Biochemist: What is the target, and where does the antibody sit on it?

Structural biologist: It is a Trm112 family protein from Cellvibrionales. The site combines short strands with a neighbouring stretch of helices and loops. The structures and binding effects are all a model's predictions, plausible but never measured.

Biochemist: The target sequence is: MNIQDYLDILRCPHCTAENKGLLSEVKSDWLGCSDCGRQYPMVEGIPVMLPEEGDKWQGVAASELPTISEHDRFVNSTD

The starting Fv, heavy and light, is: VH: QVQLVQSGAEVRKPGASVKVSCKASGDNFGNGSISWVRQAPGQGLEWMGGIVIPFNKTNYAQAFQGRVTITANESTSTAYMELSSLRSEDTAIYYCARKGNYDSGFLYWGAGTLVTVSS VL: DIQMTQSPSTLSASIGDRVTITCRASEGVSDYLAWYQQKPGKAPKLLIYKASTLQSGAPSRFSGSGSGTDFTLTISSLQPDDFATYYCQQIADLPFTFGGGTKLEIK

Backbone model:
Amino acid sequence: MNIQDYLDILRCPHCTAENKGLLSEVKSDWLGCSDCGRQYPMVEGIPVMLPEEGDKWQGVAASELPTISEHDRFVNSTD
Amino acid sequence: QVQLVQSGAEVRKPGASVKVSCKASGDNFGNGSISWVRQAPGQGLEWMGGIVIPFNKTNYAQAFQGRVTITANESTSTAYMELSSLRSEDTAIYYCARKGNYDSGFLYWGAGTLVTVSS
Amino acid sequence: DIQMTQSPSTLSASIGDRVTITCRASEGVSDYLAWYQQKPGKAPKLLIYKASTLQSGAPSRFSGSGSGTDFTLTISSLQPDDFATYYCQQIADLPFTFGGGTKLEIK
Repeated sequence: MNIQDYLDILRCPHCTAENKGLLSEVKSDWLGCSDCGRQYPMVEGIPVMLPEEGDKWQGVAASELPTISEHDRFVNSTD
Repeated sequence: QVQLVQSGAEVRKPGASVKVSCKASGDNFGNGSISWVRQAPGQGLEWMGGIVIPFNKTNYAQAFQGRVTITANESTSTAYMELSSLRSEDTAIYYCARKGNYDSGFLYWGAGTLVTVSS
Repeated sequence: DIQMTQSPSTLSASIGDRVTITCRASEGVSDYLAWYQQKPGKAPKLLIYKASTLQSGAPSRFSGSGSGTDFTLTISSLQPDDFATYYCQQIADLPFTFGGGTKLEIK
């Protein structure tokens, strides 16, 4: 399954209105909502479509986002 | 809405350090990023650096690398910018700013903190 | 670092004039370009983001255009409230650099 398959199906979990919440790839392995600006990482090729995750990265420029490797190391360091 | 309240004006001598605070009102401080922008008298805007709060990562403009330290305290909803080895050229208004969305510019600005560096 | 070159640095104009300010990036910034208005003693105010999207609450006489390296801010009919300094900023790549500013004065 490639990123275009995900973009065709998935919508931002915060933007529940009809025809809202379209996602685009804002950085390698990061999806952004065009309506509310929330952003979601793809971990091991799977989008993390959780409201709390989207909230975390809202307002962070694409160039400020961690790479997925950095993100994965950060999350795993809290075990 | 987000409001950014900055600490008051500061006066310092050359060679000293200054630490400016930026307290955010609202319930989302731990999300997103905060940037610091300065403006010397009669001059333009200069991005100094910022912090991506949920990742605790700082980014600094090259001109300030080694002299600026940006931090955030989530428990007090406050970001800080410390500038060391002050020179008279550092006399400026220092702003904190936040973006609304990832592709927007800086929507929310503090009122600015005047830092005066004089002998 | 991406340098942002604004022109003109100073512009004199009359109420009702159509005003154009340009901003050029040293490298492509796609549409990650913002415009700000700043009045003396005040913080900058966001007018335009993503090159052409008008910020909520900004007057409809402001418009932005361009992509890549060349951008334009246009005021269709200048009002007294529009005499200020204008800055562009790229947010495509760190550091998020500003243009040098354009001071718009009464002719």

Numbering runs sequentially along each chain, and each mutant is compared with the parent, the best design so far. What does heavy Phe55→Tyr do in CDR-H2?

Structural biologist: It ranks about level, so Phe stays. Both rings lie against target Trp57, Pro66 and Phe74. Tyr adds a hydrogen bond to the Glu64 backbone but loses contact with Glu70, perhaps an even trade.

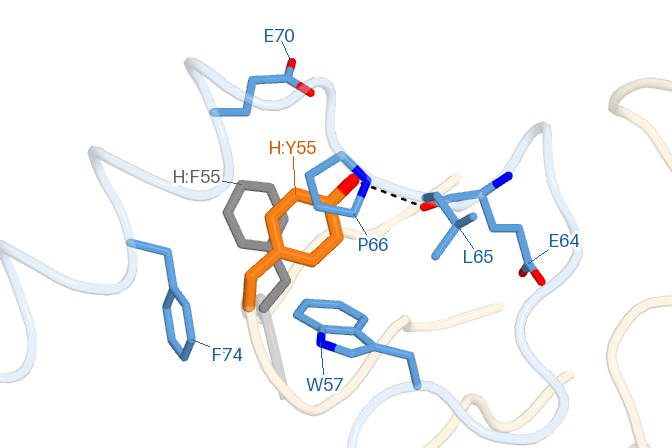
Heavy Phe55→Tyr near Trp57, Glu64, Pro66 and Phe74, with the old side chain gray, the new one orange and target residues blue. Here and below, any dashes link polar atoms that lie close in one sampled model; only those that persist from model to model count as bonds in the text.

Biochemist: What about heavy Tyr102→Phe in CDR-H3 with light Phe96→Tyr in CDR-L3?

Structural biologist: The pair ranks far lower, with no reliable pose. In the parent, heavy Tyr102 covers target Val26, Gly32, Gly37 and Gln39, while light Phe96 rests on target Ala61 and Glu64. One ring loses a hydroxyl and the other gains one, and this mutant cannot separate the effects.

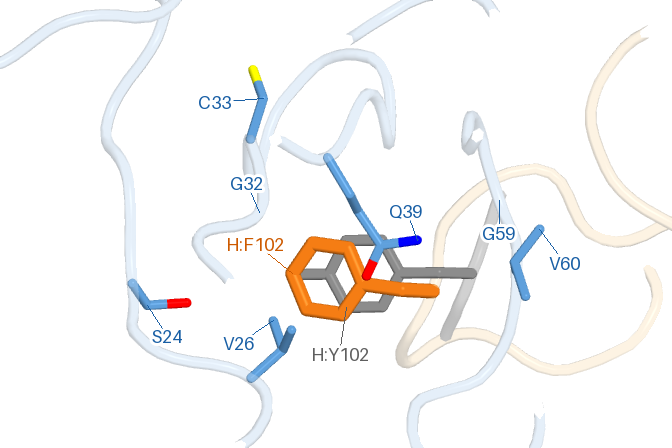
Heavy Tyr102→Phe near target Val26, Gly32 and Gln39.

Biochemist: And light Phe96→Leu?

Structural biologist: It is a poorer predicted binder, and its placement is uncertain. Leu remains hydrophobic, but probably cannot cover target Ala61 and Glu64 as the larger, flat ring does.

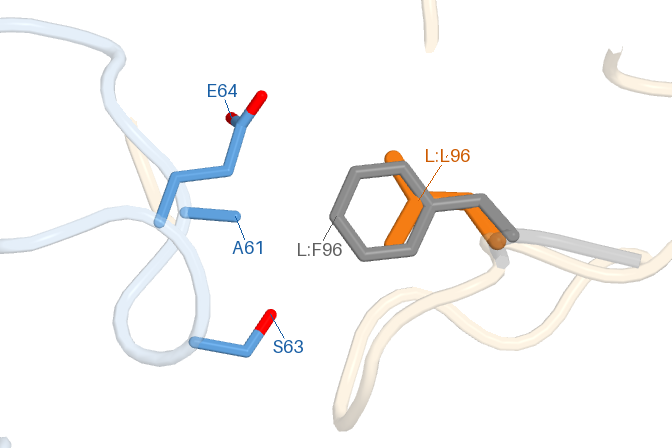
Light Phe96→Leu near target Ala61, Ser63 and Glu64.

Biochemist: How does heavy Val52→Ala fare in CDR-H2?

Structural biologist: It underperforms heavily in silico. Val52 nestles against target Val60 and Glu64, whereas the mutant has no dependable pose. Removing two methyl groups likely leaves a gap in the interface.

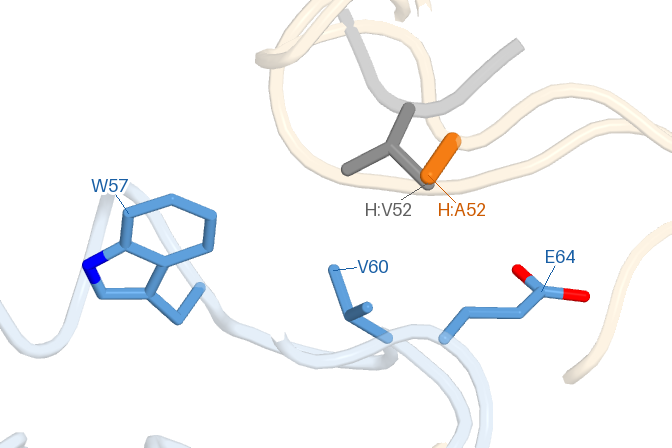
Heavy Val52→Ala near target Trp57, Val60 and Glu64.

Biochemist: What happens with light Phe96→Tyr alone?

Structural biologist: It is predicted to bind much worse, again without a trustworthy pose. The added hydroxyl may lack room or a partner beside target Ala61 and Glu64. This replacement is enough to explain the earlier pair's result, which therefore says little about heavy Phe102.

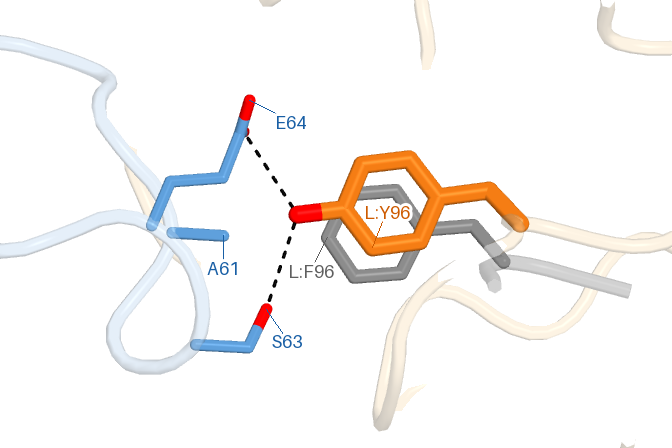
Light Phe96→Tyr near target Ala61, Ser63 and Glu64.

Biochemist: And heavy Ser33→Tyr in CDR-H1?

Structural biologist: That ranks far lower. The small serine hydrogen-bonds to target Glu64, while the mutant cannot be placed with confidence. Tyr also has a hydroxyl, but carries it much farther out, on a ring that probably doesn't fit.

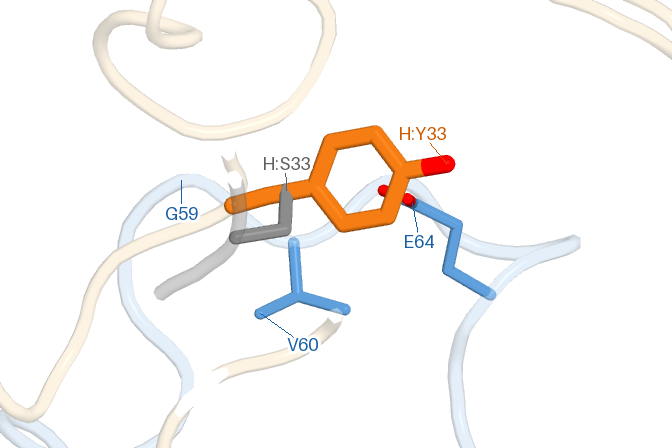
Heavy Ser33→Tyr laid onto the parent's pose, near target Gly59, Val60 and Glu64.

Biochemist: What about its neighbour, heavy Gly32→Ala?

Structural biologist: It is a much poorer predicted binder, with no convincing pose. Heavy Gly32 makes a backbone-to-backbone hydrogen bond with target Lys56. Even a methyl group may crowd so close an approach, or disfavor a loop shape that glycine adopts easily.

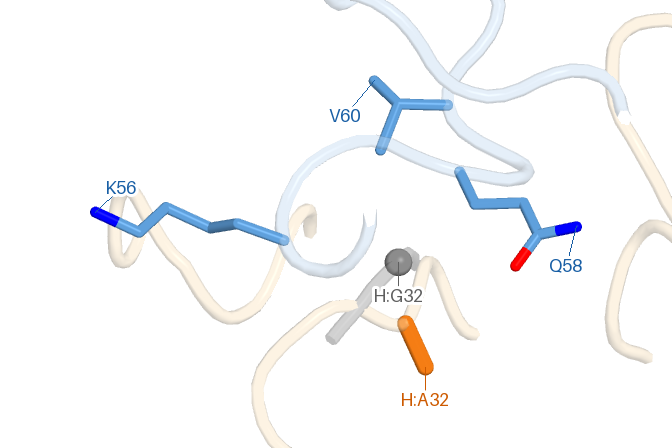
Heavy Gly32→Ala laid onto the parent's pose, near target Lys56, Gln58 and Val60.

Biochemist: How about heavy Tyr102→Leu with light Phe96→Trp?

Structural biologist: Together they underperform by a wide margin in silico, and the pose is unreliable. Leu removes the ring over the target's strands, and Trp puts a larger one where Phe meets target Ala61 and Glu64. Either could be responsible.

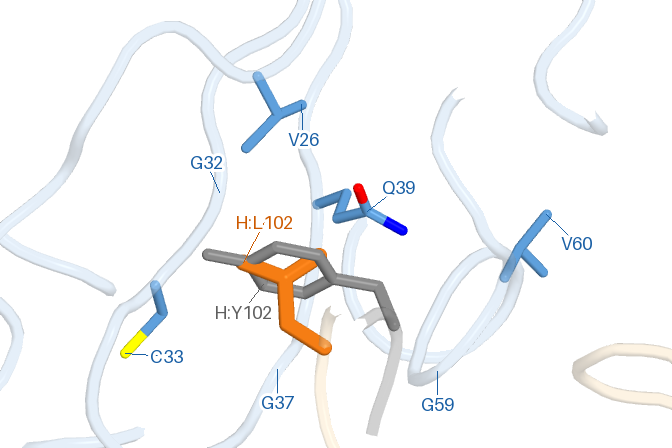
Heavy Tyr102→Leu near target Val26, Gly32, Gly37 and Gln39.

Biochemist: What does heavy Phe55→Tyr do alongside heavy Lys99→Leu in CDR-H3?

Structural biologist: This mutant outperforms the parent in silico, and both replacements are carried forward. Tyr55 again bonds to the target's Glu64 backbone. Lys99 has a salt bridge to Glu64 and a hydrogen bond to the Gly59 backbone; Leu gives up both and lies against Gly59 and Ala61. Since Tyr55 alone is neutral, Leu99 seems to make the difference, at least in its company. Nonpolar packing may be worth more here than a charge that is costly to strip of water.

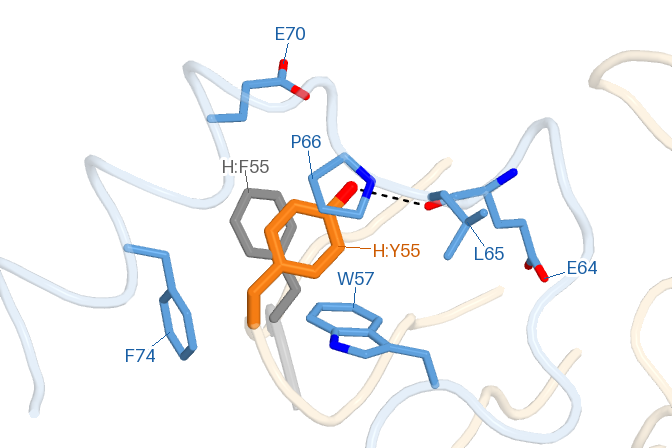
Heavy Phe55→Tyr near target Trp57, Glu64, Pro66 and Phe74.

Biochemist: And heavy Tyr55→Gly with heavy Tyr102→Lys?

Structural biologist: Predicted binding is far worse, and no credible pose emerges. Gly has no side chain to offer target Trp57, Pro66 and Phe74, while Lys puts a flexible, charged chain in place of the ring on the strands. Their shares of the loss are unknown.

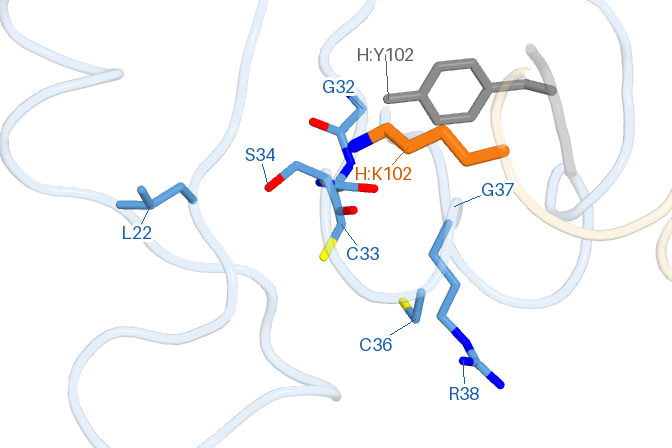
Heavy Tyr102→Lys laid onto the parent's pose, near target Gly32, Cys33 and Gly37.

Biochemist: What about heavy Ile53→Leu in CDR-H2?

Structural biologist: It ranks higher and becomes the parent. Neither side chain makes lasting contact with the target. Elsewhere, heavy Tyr102 gains a backbone-to-backbone hydrogen bond with target Gln58, and heavy Asn31 loses its bond to the target's Asp55 backbone. The loops may settle differently, but the contacts offer no clear explanation.

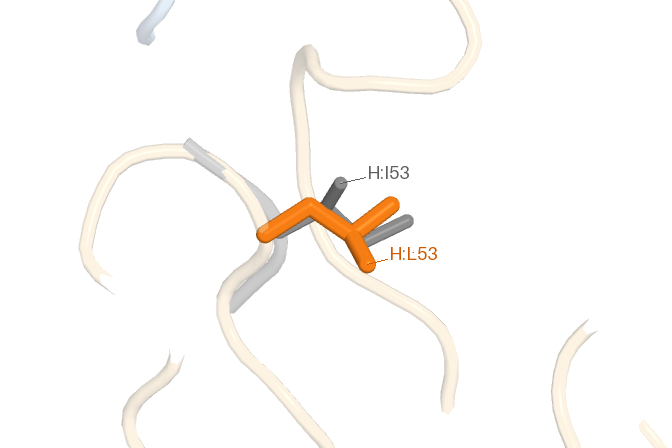
Heavy Ile53→Leu, with no target residue close enough to draw.

Biochemist: Does light Ala51→Gly in CDR-L2 change anything?

Structural biologist: Predicted binding is essentially unchanged, so the parent keeps Ala. Neither residue has a steady contact with the target, and the lost methyl seems to matter little.

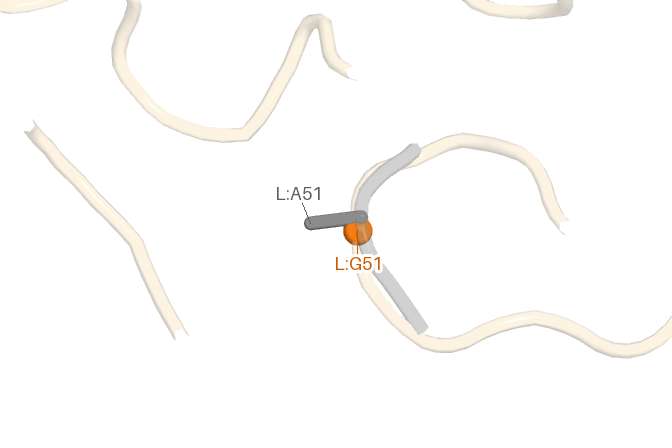
Light Ala51→Gly, with no target residue close enough to draw.

Biochemist: How does heavy Asn101→Asp do in CDR-H3?

Structural biologist: It ranks far below the parent. Both residues touch target Gly37, but only Asn hydrogen-bonds to Gln58, and heavy Tyr102 also loses contact with target Gly32. Asp has nearly the same shape, so the likely trouble is its negative charge or the missing amide donor.

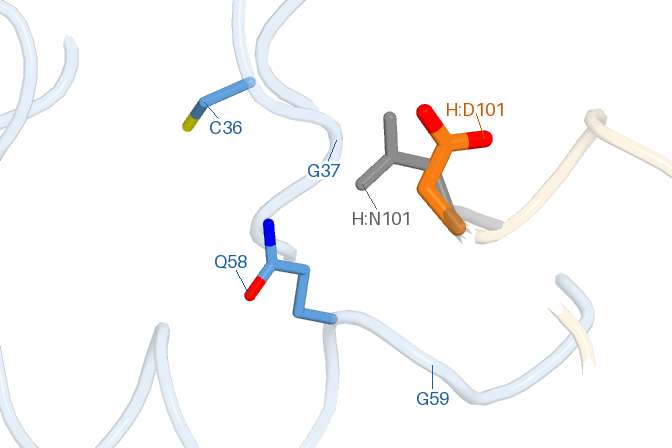
Heavy Asn101→Asp near target Gly37, Gln58 and Gly59.

Biochemist: And heavy Pro54→Arg in CDR-H2?

Structural biologist: It is predicted to bind worse. Arg still meets target Lys56 and Trp57, and heavy Asn31 regains its bond to Asp55. However, three hydrogen bonds to the target's backbone disappear: heavy Gly32 to Lys56, heavy Ser33 to Gly59 and heavy Tyr102 to Gln58. Proline's compact, rigid ring may help keep the loops aligned.

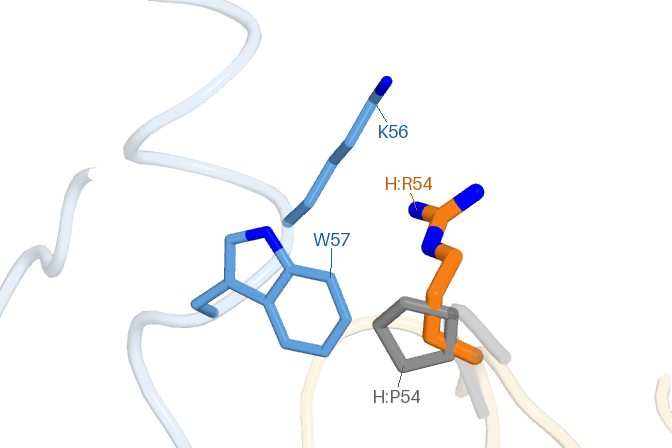
Heavy Pro54→Arg near target Lys56 and Trp57.

Biochemist: What does heavy Tyr102→Arg do?

Structural biologist: It is a better predicted binder, and Arg is carried forward. It gives up contact with target Val26 and Ala61, but still lies across Gly32, Gly37 and Gln39 and keeps the backbone bond with Gln58. It also adds hydrogen bonds to the backbone of target Cys33 and Gly37. The flat guanidinium group can plausibly cover the surface like a ring while donating to backbone carbonyls.

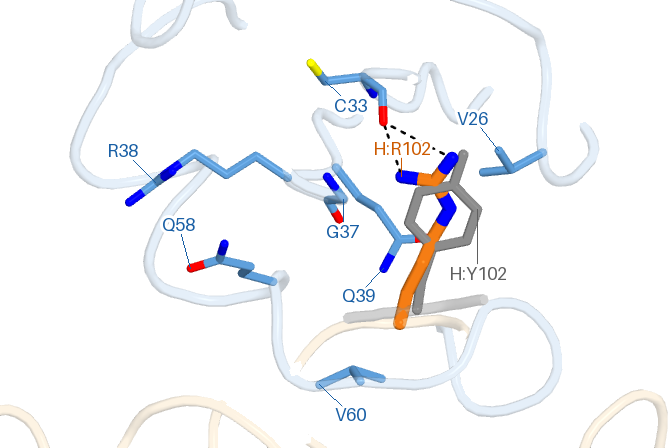
Heavy Tyr102→Arg near target Cys33, Gly37, Gln39 and Gln58.

Biochemist: How about heavy Tyr55→Asn with heavy Arg102→Thr?

Structural biologist: The mutant underperforms sharply in silico. Asn55 keeps only target Trp57, losing Pro66, Phe74 and the bond to Glu64. Thr102 hydrogen-bonds to target Gln39 and the Gly37 backbone, but loses Gly32, Cys33 and Gln58. Heavy Asn31 recovers its bond to Asp55, yet the two shorter side chains together probably cover too little surface.

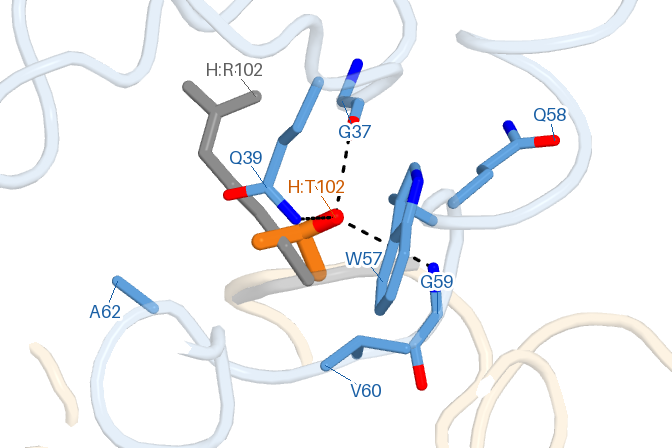
Heavy Arg102→Thr near target Gly37, Gln39 and Gln58.

Biochemist: And heavy Tyr55→Val with heavy Arg102→Phe?

Structural biologist: These rank much lower too. Val55 reaches only target Phe74. Phe102 lies on target Val26, Gly37 and Gln39 and keeps the backbone bond with Gln58, but its ring cannot hydrogen-bond to Cys33 or Gly37. A new salt bridge from heavy Lys57 to target Glu70 apparently doesn't compensate, and neither replacement can be singled out.

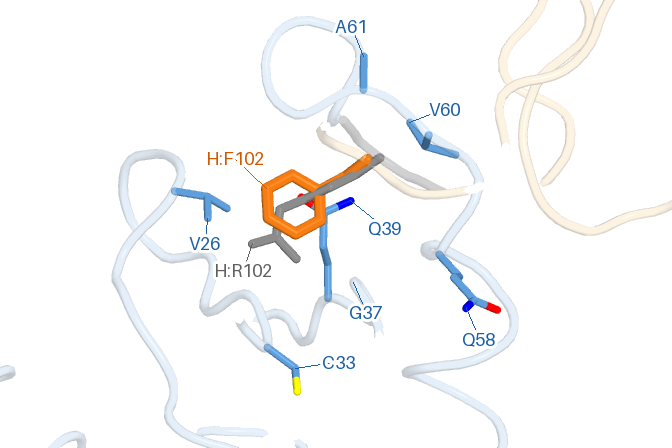
Heavy Arg102→Phe near target Val26, Gly37, Gln39 and Gln58.

Biochemist: What about light Asp93→Ser in CDR-L3?

Structural biologist: It ties with the parent, more or less, and Asp stays. Either residue only grazes target Ser63, so the charge seems unimportant at this edge.

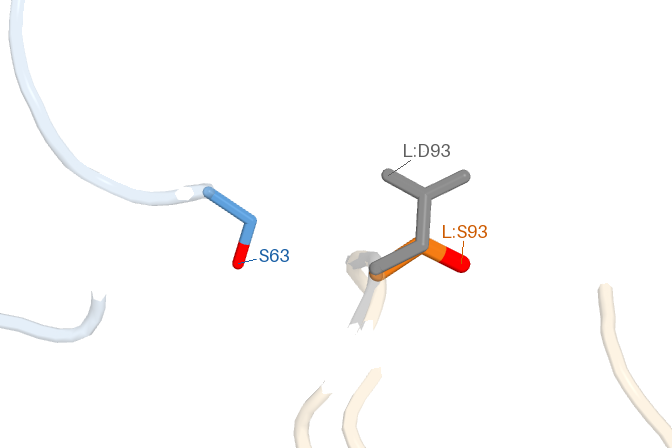
Light Asp93→Ser near target Ser63.

Biochemist: Which design comes out best overall?

Structural biologist: The one with heavy Ile53→Leu, Phe55→Tyr, Lys99→Leu and Tyr102→Arg and an unchanged light chain. It ranks far above the start, although its predicted interface is only moderately confident.

Its sequence is: VH: QVQLVQSGAEVRKPGASVKVSCKASGDNFGNGSISWVRQAPGQGLEWMGGIVLPYNKTNYAQAFQGRVTITANESTSTAYMELSSLRSEDTAIYYCARLGNRDSGFLYWGAGTLVTVSS VL: DIQMTQSPSTLSASIGDRVTITCRASEGVSDYLAWYQQKPGKAPKLLIYKASTLQSGAPSRFSGSGSGTDFTLTISSLQPDDFATYYCQQIADLPFTFGGGTKLEIK

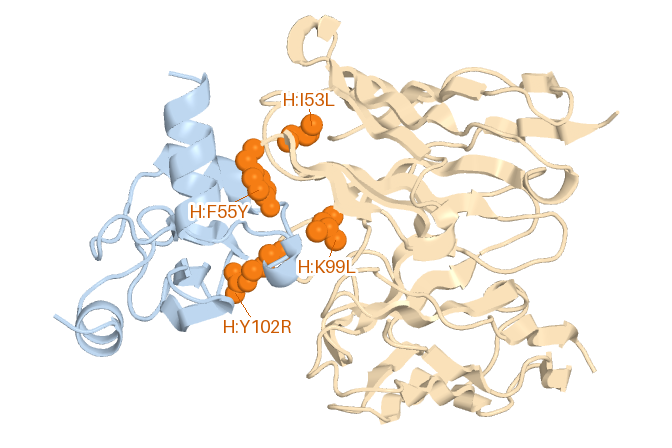
The whole final complex, with the target pale blue, the binder pale orange and side chains that differ from the start as orange spheres.

Biochemist: So what does this target want from a binder?

Structural biologist: The predictions favor a close fit along target Lys56 to Glu64, with many hydrogen bonds to its backbone. Heavy Gly32 and Ser33 supply small residues for that approach, while heavy Val52, Pro54 and Leu99 and light Phe96 provide nonpolar packing. Heavy Leu53 seems to help indirectly. On one flank, they favor an aromatic ring at heavy 55 against target Trp57, Pro66 and Phe74. On the other, they favor a neutral amide at heavy 101 and Arg at heavy 102, bonding to the backbone of target Cys33 and Gly37.

They disfavor added bulk at heavy 32 and 33, trimming heavy Val52, Arg at heavy 54, Asp at heavy 101, and Leu or Tyr at light 96. Shrinking heavy 55 also looks risky, though that evidence comes only from paired replacements. Salt bridges appear dispensable here: the predictions prefer snug packing and well-placed backbone hydrogen bonds.